# Fitting a nanobody to a nuclear transport factor 2 family protein

This site on a nuclear transport factor 2 family protein mixes acidic side chains, aromatic rings and exposed backbone. A binder must cover the nonpolar surface without leaving buried polar groups unpaired.

Target sequence: MTAQATDRDAILRVAQDYVEGMLFADESRLRSAFHPQCRIIGHFRGELEWLSLDDFVGALLDAGPALAEGGTPVWDVQALDITGDAASLKVVDDYAEMRFTDYLSLLKIGGRWSIINKLYYLHD

Starting nanobody: QVQLQESGGGLVQPGGSLRLSCAASGFTFSDYAMYWVRQAPEKGLEWVSTILAKKGSIYYKDSVKGRFTVSRDNAKNTLYLQMNSLKPEDAAQYYCATQGSGSRDLFYRGQGTQVTVSS

The predicted pose of the binder on its target:
Amino acid sequence: MTAQATDRDAILRVAQDYVEGMLFADESRLRSAFHPQCRIIGHFRGELEWLSLDDFVGALLDAGPALAEGGTPVWDVQALDITGDAASLKVVDDYAEMRFTDYLSLLKIGGRWSIINKLYYLHD
Amino acid sequence: QVQLQESGGGLVQPGGSLRLSCAASGFTFSDYAMYWVRQAPEKGLEWVSTILAKKGSIYYKDSVKGRFTVSRDNAKNTLYLQMNSLKPEDAAQYYCATQGSGSRDLFYRGQGTQVTVSS
């Protein structure tokens, strides 16, 4: 098992915690996936968003779960590029009947991968 | 601009029923997920129920499952919450909400309607 394969598995686990944390309104999973200083950036129906992690998590908790217990999360990895302790991950994911493309920047800090930036596009 | 107006609150005895309504305007109601949330005097905002726009999938906070029913009428731009078997712990200001834009304003809500449950 190469170091790159181990990093790939760790990054995909972080992405899973992000997607499922969002869908199930799970604060601990969300905060485990993101660096505390991260930003969540994109246009939501024509309006620019530039959120802190606390604002992002707060909004998701206020909205509650968007997937039934036992439901299957819909998301797919489009690309993953790892260079040393830095990575770029592109995923397409469904949330509350909206489809997003996420460009996730990740960094390995103290042996642990975290999302340091989410840039998203909300599909029509 | 987004406007949401809740109504139908009141005073009921334990075990009673109320039906809340939420009139919506200023956005394409049928495109947006809608939510019921509530706030008791010494608590933060608490999620109660979600109804999605397209498939109409419905989710409830565990403590209200089987007692509360959310529904929507897209032709009338109206969201409803039927509350049966009300308990003292259900007493709160109830708000309908929808997800919007902006940083801390991701969540539009109305002025709310008060539900009081007393013996």
């Amino acid at each position: 098992m190469t170091a790159q394969a181990t990093d790939r598995d760790a990054i995909l686990r972080v992405a899973q915690d992000y997607v499922e944390g969002m869908l199930f309104a799970d604060e601990s999973r969300l905060r485990s996936a993101f660096h505390p200083q991260c930003r969540i950036i994109g246009h939501f129906r024509g309006e620019l968003e530039w959120l802190s992690l606390d604002d992002f998590v707060g909004a998701l908790l206020d909205a509650g779960p968007a997937l039934a217990e036992g439901g299957t999360p819909v998301w797919d990895v489009q690309a993953l590029d790892i260079t040393g302790d830095a990575a770029s991950l592109k995923v397409v994911d469904d949330y509350a009947e909206m489809r997003f493309t996420d460009y996730l920047s990740l960094l390995k800090i103290g042996g642990r991968w975290s999302i340091i930036n989410k840039l998203y596009y909300l599909h029509d | 601009q987004v406007q949401l107006q809740e109504s139908g609150g009141g005073l009921v005895q334990p075990g009673g029923s109320l039906r809340l309504s939420c009139a919506a305007s200023g956005f394409t109601f049928s495109d947006y997920a809608m939510y019921w949330v509530r706030q008791a005097p010494e608590k933060g905002l608490e999620w109660v129920s979600t109804i999605l726009a397209k498939k109409g999938s419905i989710y409830y906070k565990d403590s209200v499952k089987g007692r509360f029913t959310v529904s929507r009428d897209n032709a009338k731009n109206t969201l409803y919450l039927q509350m049966n078997s009300l308990k003292p712990e259900d007493a709160a200001q109830y708000y309908c909400a929808t997800q919007g834009s902006g940083s801390r304003d991701l969540f539009y809500r109305g002025q709310g309607t008060q539900v009081t449950v007393s013996s």

All structures and binding effects here are model predictions, not experimental findings. Numbering is sequential along each chain, and substitutions are always in the binder. Each trial is compared with the baseline, the best design so far.

## The binding loops and the target's charged surface

Trial 1. Binder Ala53, in CDR2, hydrogen-bonds through its backbone to target Glu97. Is the interaction likely to be reinforced by A53R?

Result: No, it is predicted to be undermined, and the baseline stays. Arginine might seem a natural partner for glutamate, but the variant cannot be placed reliably, so no contacts explain the loss.

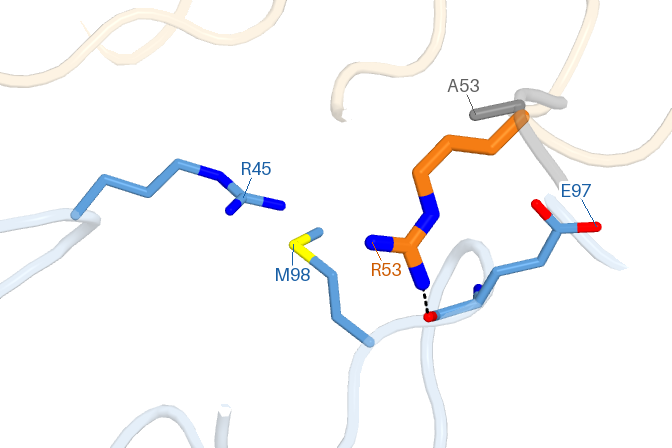
A53R beside target Arg45, Glu97 and Met98, with the old side chain gray, the new one orange and target residues blue. Each close-up shows one of several predicted models, with close polar atoms joined by dashes; the description keeps to bonds found in a majority of the models.

Trial 2. In CDR3, Ser101 rests against target Phe44 and Glu47, and binder Leu106 against target Glu49, Leu51 and Ala59. Do S101G and L106F together weaken the interaction?

Result: Yes, the predicted interaction weakens greatly, and both are dropped. The bound arrangement is uncertain, and neither substitution can be blamed alone.

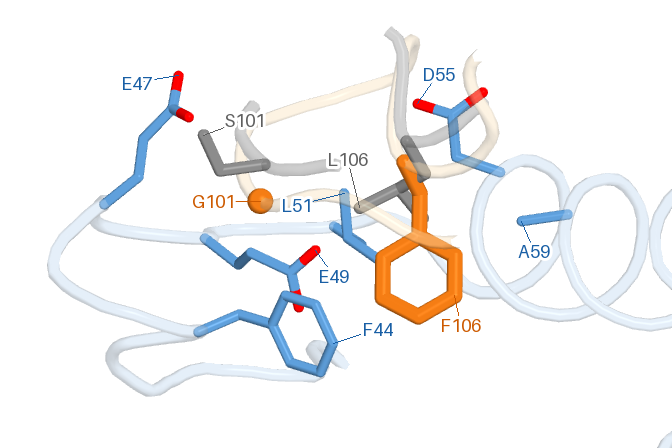
S101G and L106F with target Phe44, Glu47, Glu49, Leu51, Asp55 and Ala59.

Trial 3. Binder Tyr32, in CDR1, lies against target Arg45 and hydrogen-bonds to it, while binder Leu106 has the contacts just described. Can I order Y32Q with L106K without worrying about losing binding?

Result: No, predicted binding drops, so the baseline stands. No dependable structure emerges, though trading two largely nonpolar side chains for flexible polar ones may cost packing.

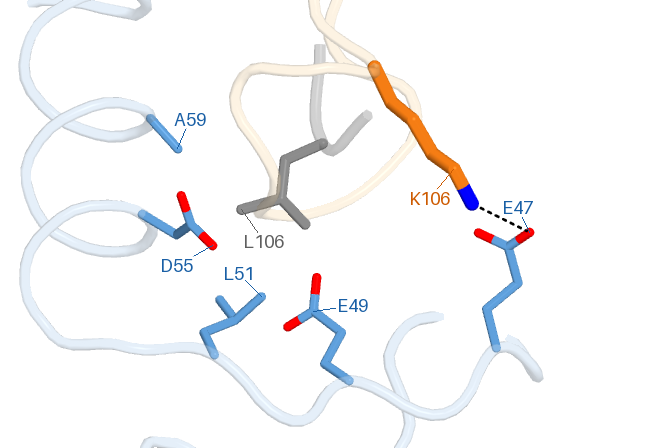
L106K with target Glu47, Glu49, Leu51, Asp55 and Ala59.

Trial 4. Binder Gly100 only grazes target Phe44 and Glu49, while its neighbour Ser101 contacts target Phe44 and Glu47. Weaker or stronger: the binder with G100M and S101G?

Result: Stronger in the model, and both enter the baseline. Neither new residue touches much. Elsewhere, the binder's Asp31 backbone bonds to target Arg45, binder Gln99 leaves target Phe44 to bond with the target's Ala59 backbone, and binder Arg104 meets target Gly58. The pair may help by letting CDR3 settle differently.

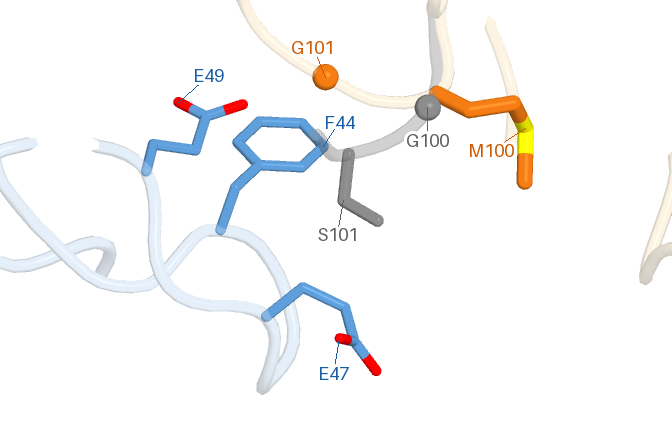
G100M and S101G with target Phe44, Glu47 and Glu49.

## Around the target's Ala96–Glu97 loop

Trial 5. Binder Ala33, in CDR1, has no consistent target contact. With A33N, does the binder become less sticky toward the target?

Result: No, it is predicted to become stickier, and A33N is kept. Asn33 hydrogen-bonds to the backbone of target Ala96, and binder Lys55 now leans on target Glu97. The short amide probably supplies a partner for exposed backbone, outweighing the hydrogen bonds lost by binder Ala53 and Gln99.

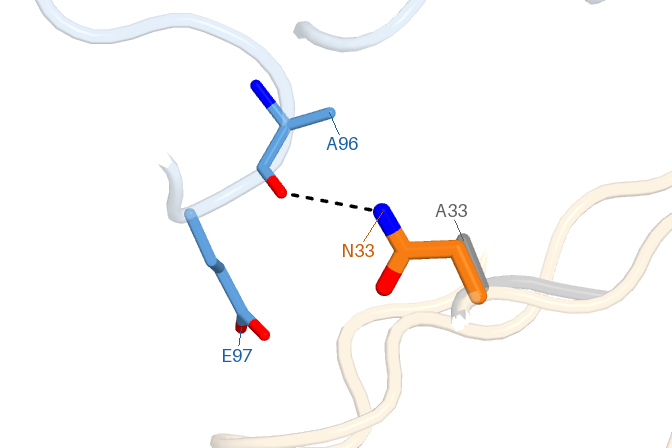
A33N with target Ala96 and Glu97.

Trial 6. Binder Lys54 lies along target Glu97 and bonds to it through its own backbone. Binder Ser103 touches target Asp55. Does K54H with S103K weaken binding?

Result: Yes, predicted binding falls sharply, and neither is kept. His54 retains the backbone bond but loses the packing, while Lys103 contacts target Leu51 rather than the acid. Removing a positive charge beside glutamate or adding one beside leucine could each be costly.

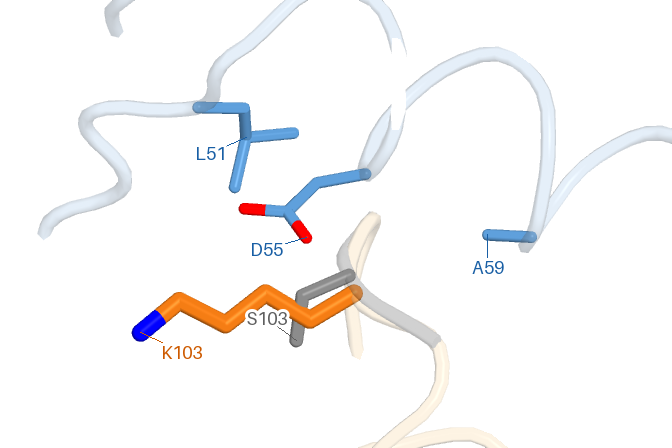
S103K with target Leu51, Asp55 and Ala59.

## CDR1 and the surface facing target Ala63

Trial 7. Binder Thr50, in CDR2, lightly brushes target Ala63 and Pro65. Is the interaction likely to be reinforced by T50I?

Result: No, the model has it severely undermined, so threonine stays. Ile50 merely skims target Pro65, a change too small to explain the loss. Threonine bonds to the target's Ala63 backbone in the starting design, which suggests that its hydroxyl matters.

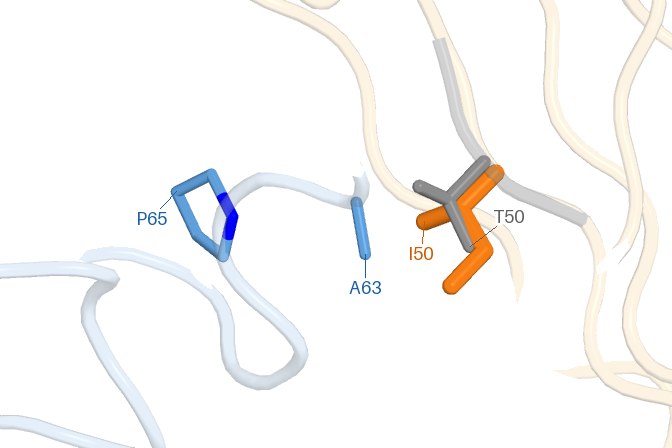
T50I with target Ala63 and Pro65.

Trial 8. The backbone of binder Asp31 hydrogen-bonds to target Arg45. Does D31Q weaken the interaction?

Result: No, the computed interaction is essentially unaffected, and the baseline keeps aspartate. Gln31 makes only glancing contact with target Arg45, so that bond appears dispensable.

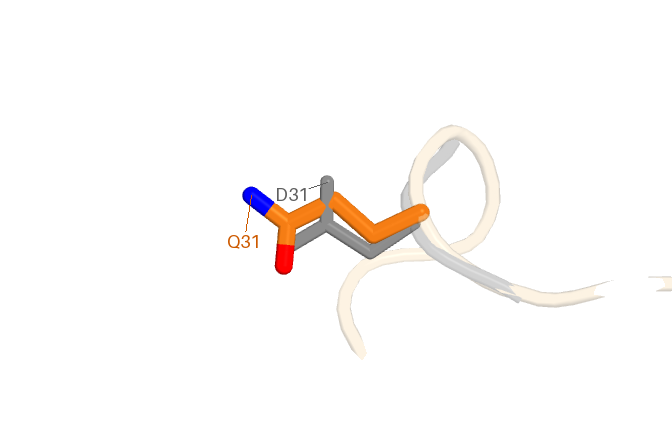
D31Q, with no target residue close enough to draw.

Trial 9. Binder Tyr35 sits against target Ala63. Can I order Y35W without worrying about losing binding?

Result: No, binding is expected to drop steeply, and tyrosine stays. Trp35 keeps the contact and even adds a hydrogen bond to the target's Ala63 backbone. These contacts do not explain the loss, but the larger ring may fit poorly.

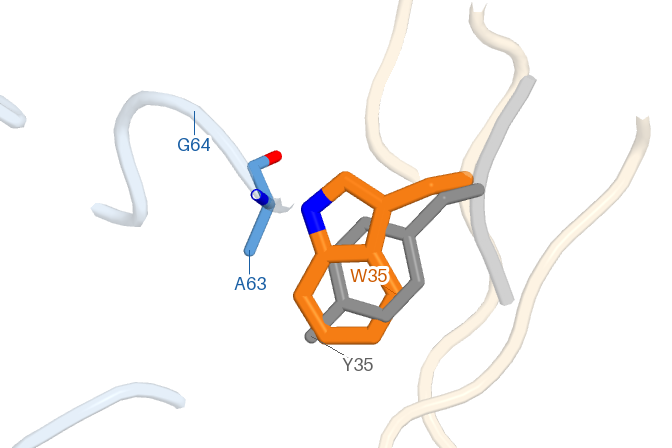
Y35W with target Ala63 and Gly64.

Trial 10. Binder Tyr35 still meets target Ala63, and the backbone of binder Gly102 bonds to target Glu49. Weaker or stronger: the binder with Y35I and G102A?

Result: Weaker, by prediction, and both are set aside. Ile35 keeps its contact, while Ala102 keeps its bond and reaches target Phe56. Binder Lys54 and Arg104 also gain contacts. Losing the tyrosine may outweigh these additions, but the pair does not isolate that effect.

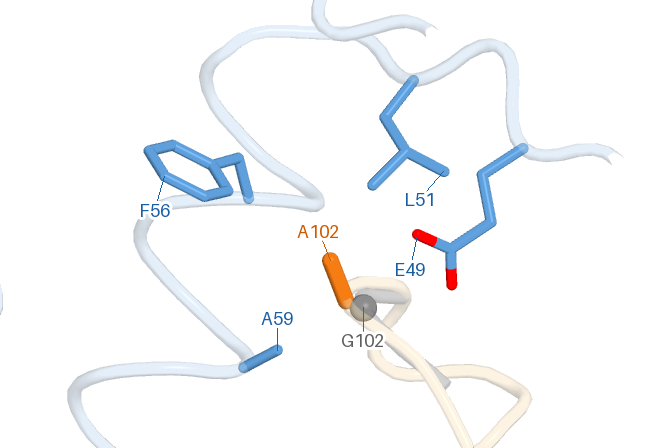
G102A with target Glu49, Leu51, Phe56 and Ala59.

## CDR3 and its neighbouring loops

Trial 11. Binder Gly102 offers only its backbone bond to target Glu49. With G102L, does the binder become less sticky?

Result: No, it becomes stickier in the model, and G102L joins the baseline. Leu102 preserves the bond and nestles against target Phe44, Glu49, Phe56 and Tyr120. Binder Ser57 gains a backbone bond to target Glu97 and binder Ser103 meets target Leu51, although binder Lys54 loses its packing. Burying leucine among aromatic rings probably drives the gain.

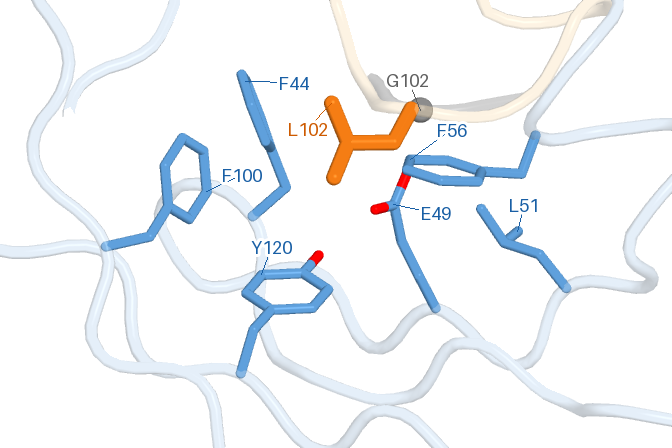
G102L with target Phe44, Glu49, Leu51, Phe56, Phe100 and Tyr120.

Trial 12. Binder Gly101 hardly reaches target Phe44 and Glu49. Does G101F weaken binding?

Result: Yes, by a large predicted margin, so glycine stays. Phe101 contacts target Glu47, but binder Leu102 loses target Phe56, and binder Ser57 and Arg104 each lose a hydrogen bond. Bulk here seems to unseat the loop.

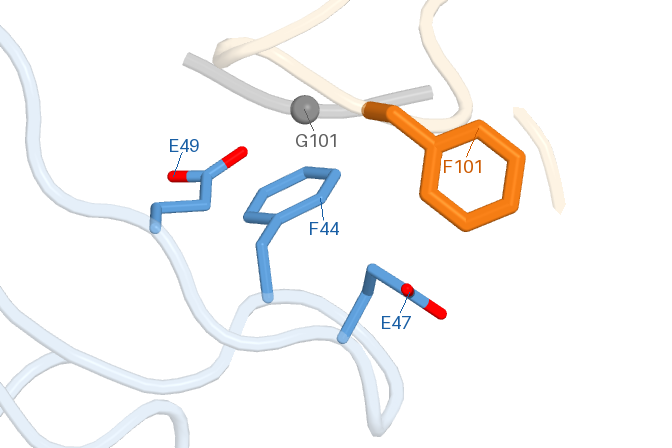
G101F with target Phe44, Glu47 and Glu49.

Trial 13. Binder Ser57 bonds to target Glu97 through both backbone and side chain, while binder Leu106 now only brushes target Glu49. Is the interaction likely to be reinforced by S57T with L106A?

Result: Yes, it is predicted to be reinforced, and both are carried forward. Thr57 and Ala106 scarcely touch those same partners. Binder Lys54 regains its packing against target Glu97, and binder Asp31 loses its bond to target Arg45. The contacts do not clearly explain the gain, and neither substitution can take sole credit.

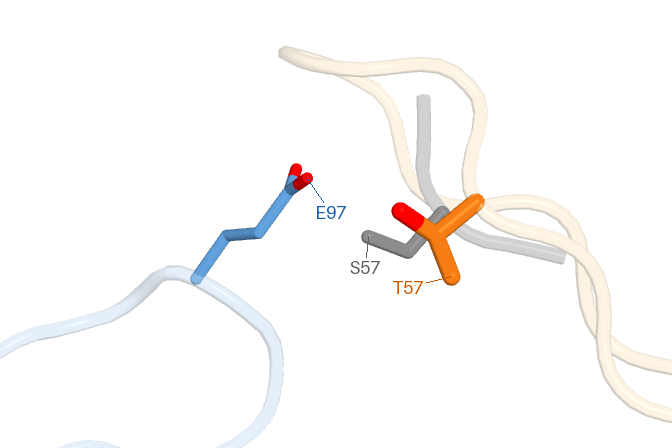
S57T with target Glu97.

Trial 14. Binder Gly101 still grazes target Phe44 and Glu49. Binder Leu102 contacts target Phe44, Phe56, Phe100 and Tyr120, and bonds to target Glu49. Do G101R and L102I together weaken the interaction?

Result: Yes, the modelled interaction is much weaker, and the baseline holds. Arg101 lies against target Phe44, Glu47 and Glu49 without forming a salt bridge. Ile102 trades target Phe100 and Tyr120 for Leu60 and Tyr95. Binder Asn33 and Lys54 lose hydrogen bonds while Thr57 and Gln99 gain them, suggesting that the added bulk or altered branching shifts the whole interface.

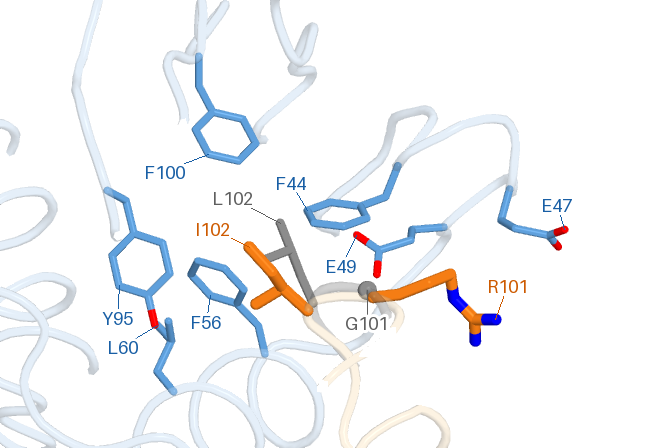
G101R and L102I with target Phe44, Glu47, Glu49, Phe56, Leu60, Tyr95 and Phe100.

Trial 15. Binder Asn33 bonds to the target's Ala96 backbone, and binder Ala53 just skims target Glu97. Can I order N33M with A53Y without worrying about losing binding?

Result: No, computed binding drops, and neither is adopted. Met33 touches target Ala96 without bonding, while binder Tyr53 hydrogen-bonds to target Arg45 and, through its backbone, to target Glu97. Losing the asparagine's bond, along with packing by binder Lys55, may outweigh the new contacts.

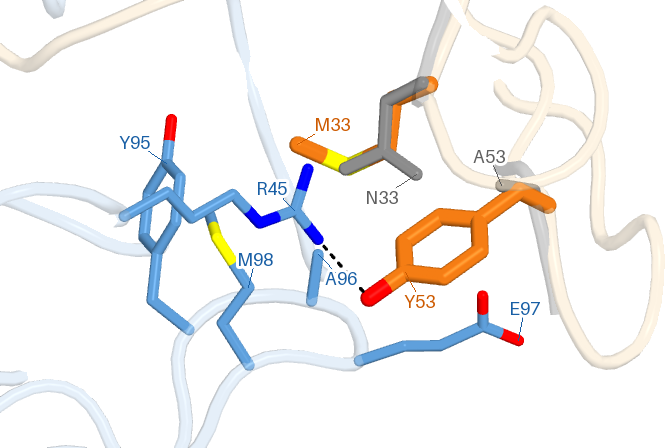
N33M and A53Y with target Arg45, Tyr95, Ala96, Glu97 and Met98.

## The whole interface

The best design carries A33N, S57T, G100M, S101G, G102L and L106A. It ranks far above the start in predicted binding, and its interface is modelled with confidence.

Final sequence: QVQLQESGGGLVQPGGSLRLSCAASGFTFSDYNMYWVRQAPEKGLEWVSTILAKKGTIYYKDSVKGRFTVSRDNAKNTLYLQMNSLKPEDAAQYYCATQMGLSRDAFYRGQGTQVTVSS

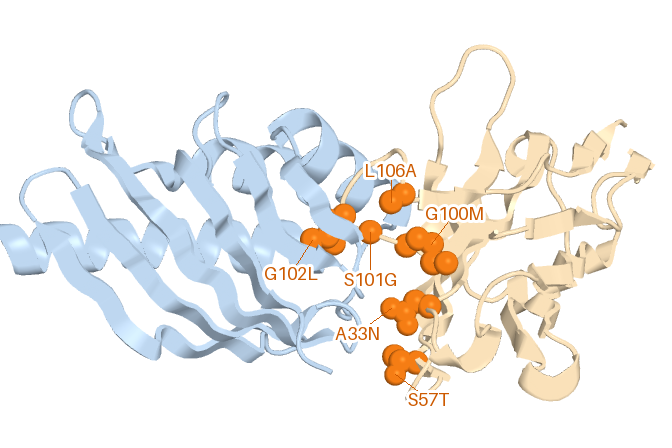
The final complex, with the target pale blue, the binder pale orange and side chains that differ from the start as orange spheres.

The predictions favor leucine at binder position 102, set among the target's aromatic rings, with glycine beside it at 101. They also favor asparagine at binder position 33 to pair with the target's Ala96 backbone. The binder's Met100, Thr57 and Ala106 are supported only as members of pairs.

Around these positions, binder Leu52, Lys54 and Lys55 hold the target's Glu97 loop. Binder Tyr35, Trp47, Tyr59 and Phe107 lay aromatic surface along target Asp62 through Ala68, and binder Arg104 forms a salt bridge with target Asp62.

In the binder, the predictions argue against bulk at 101, isoleucine at 50, tryptophan at 35 and arginine at 53. Although the site is acidic, every variant that introduces lysine or arginine ranks lower, so the predictions appear to favor shape fit and backbone hydrogen bonding over extra positive charge.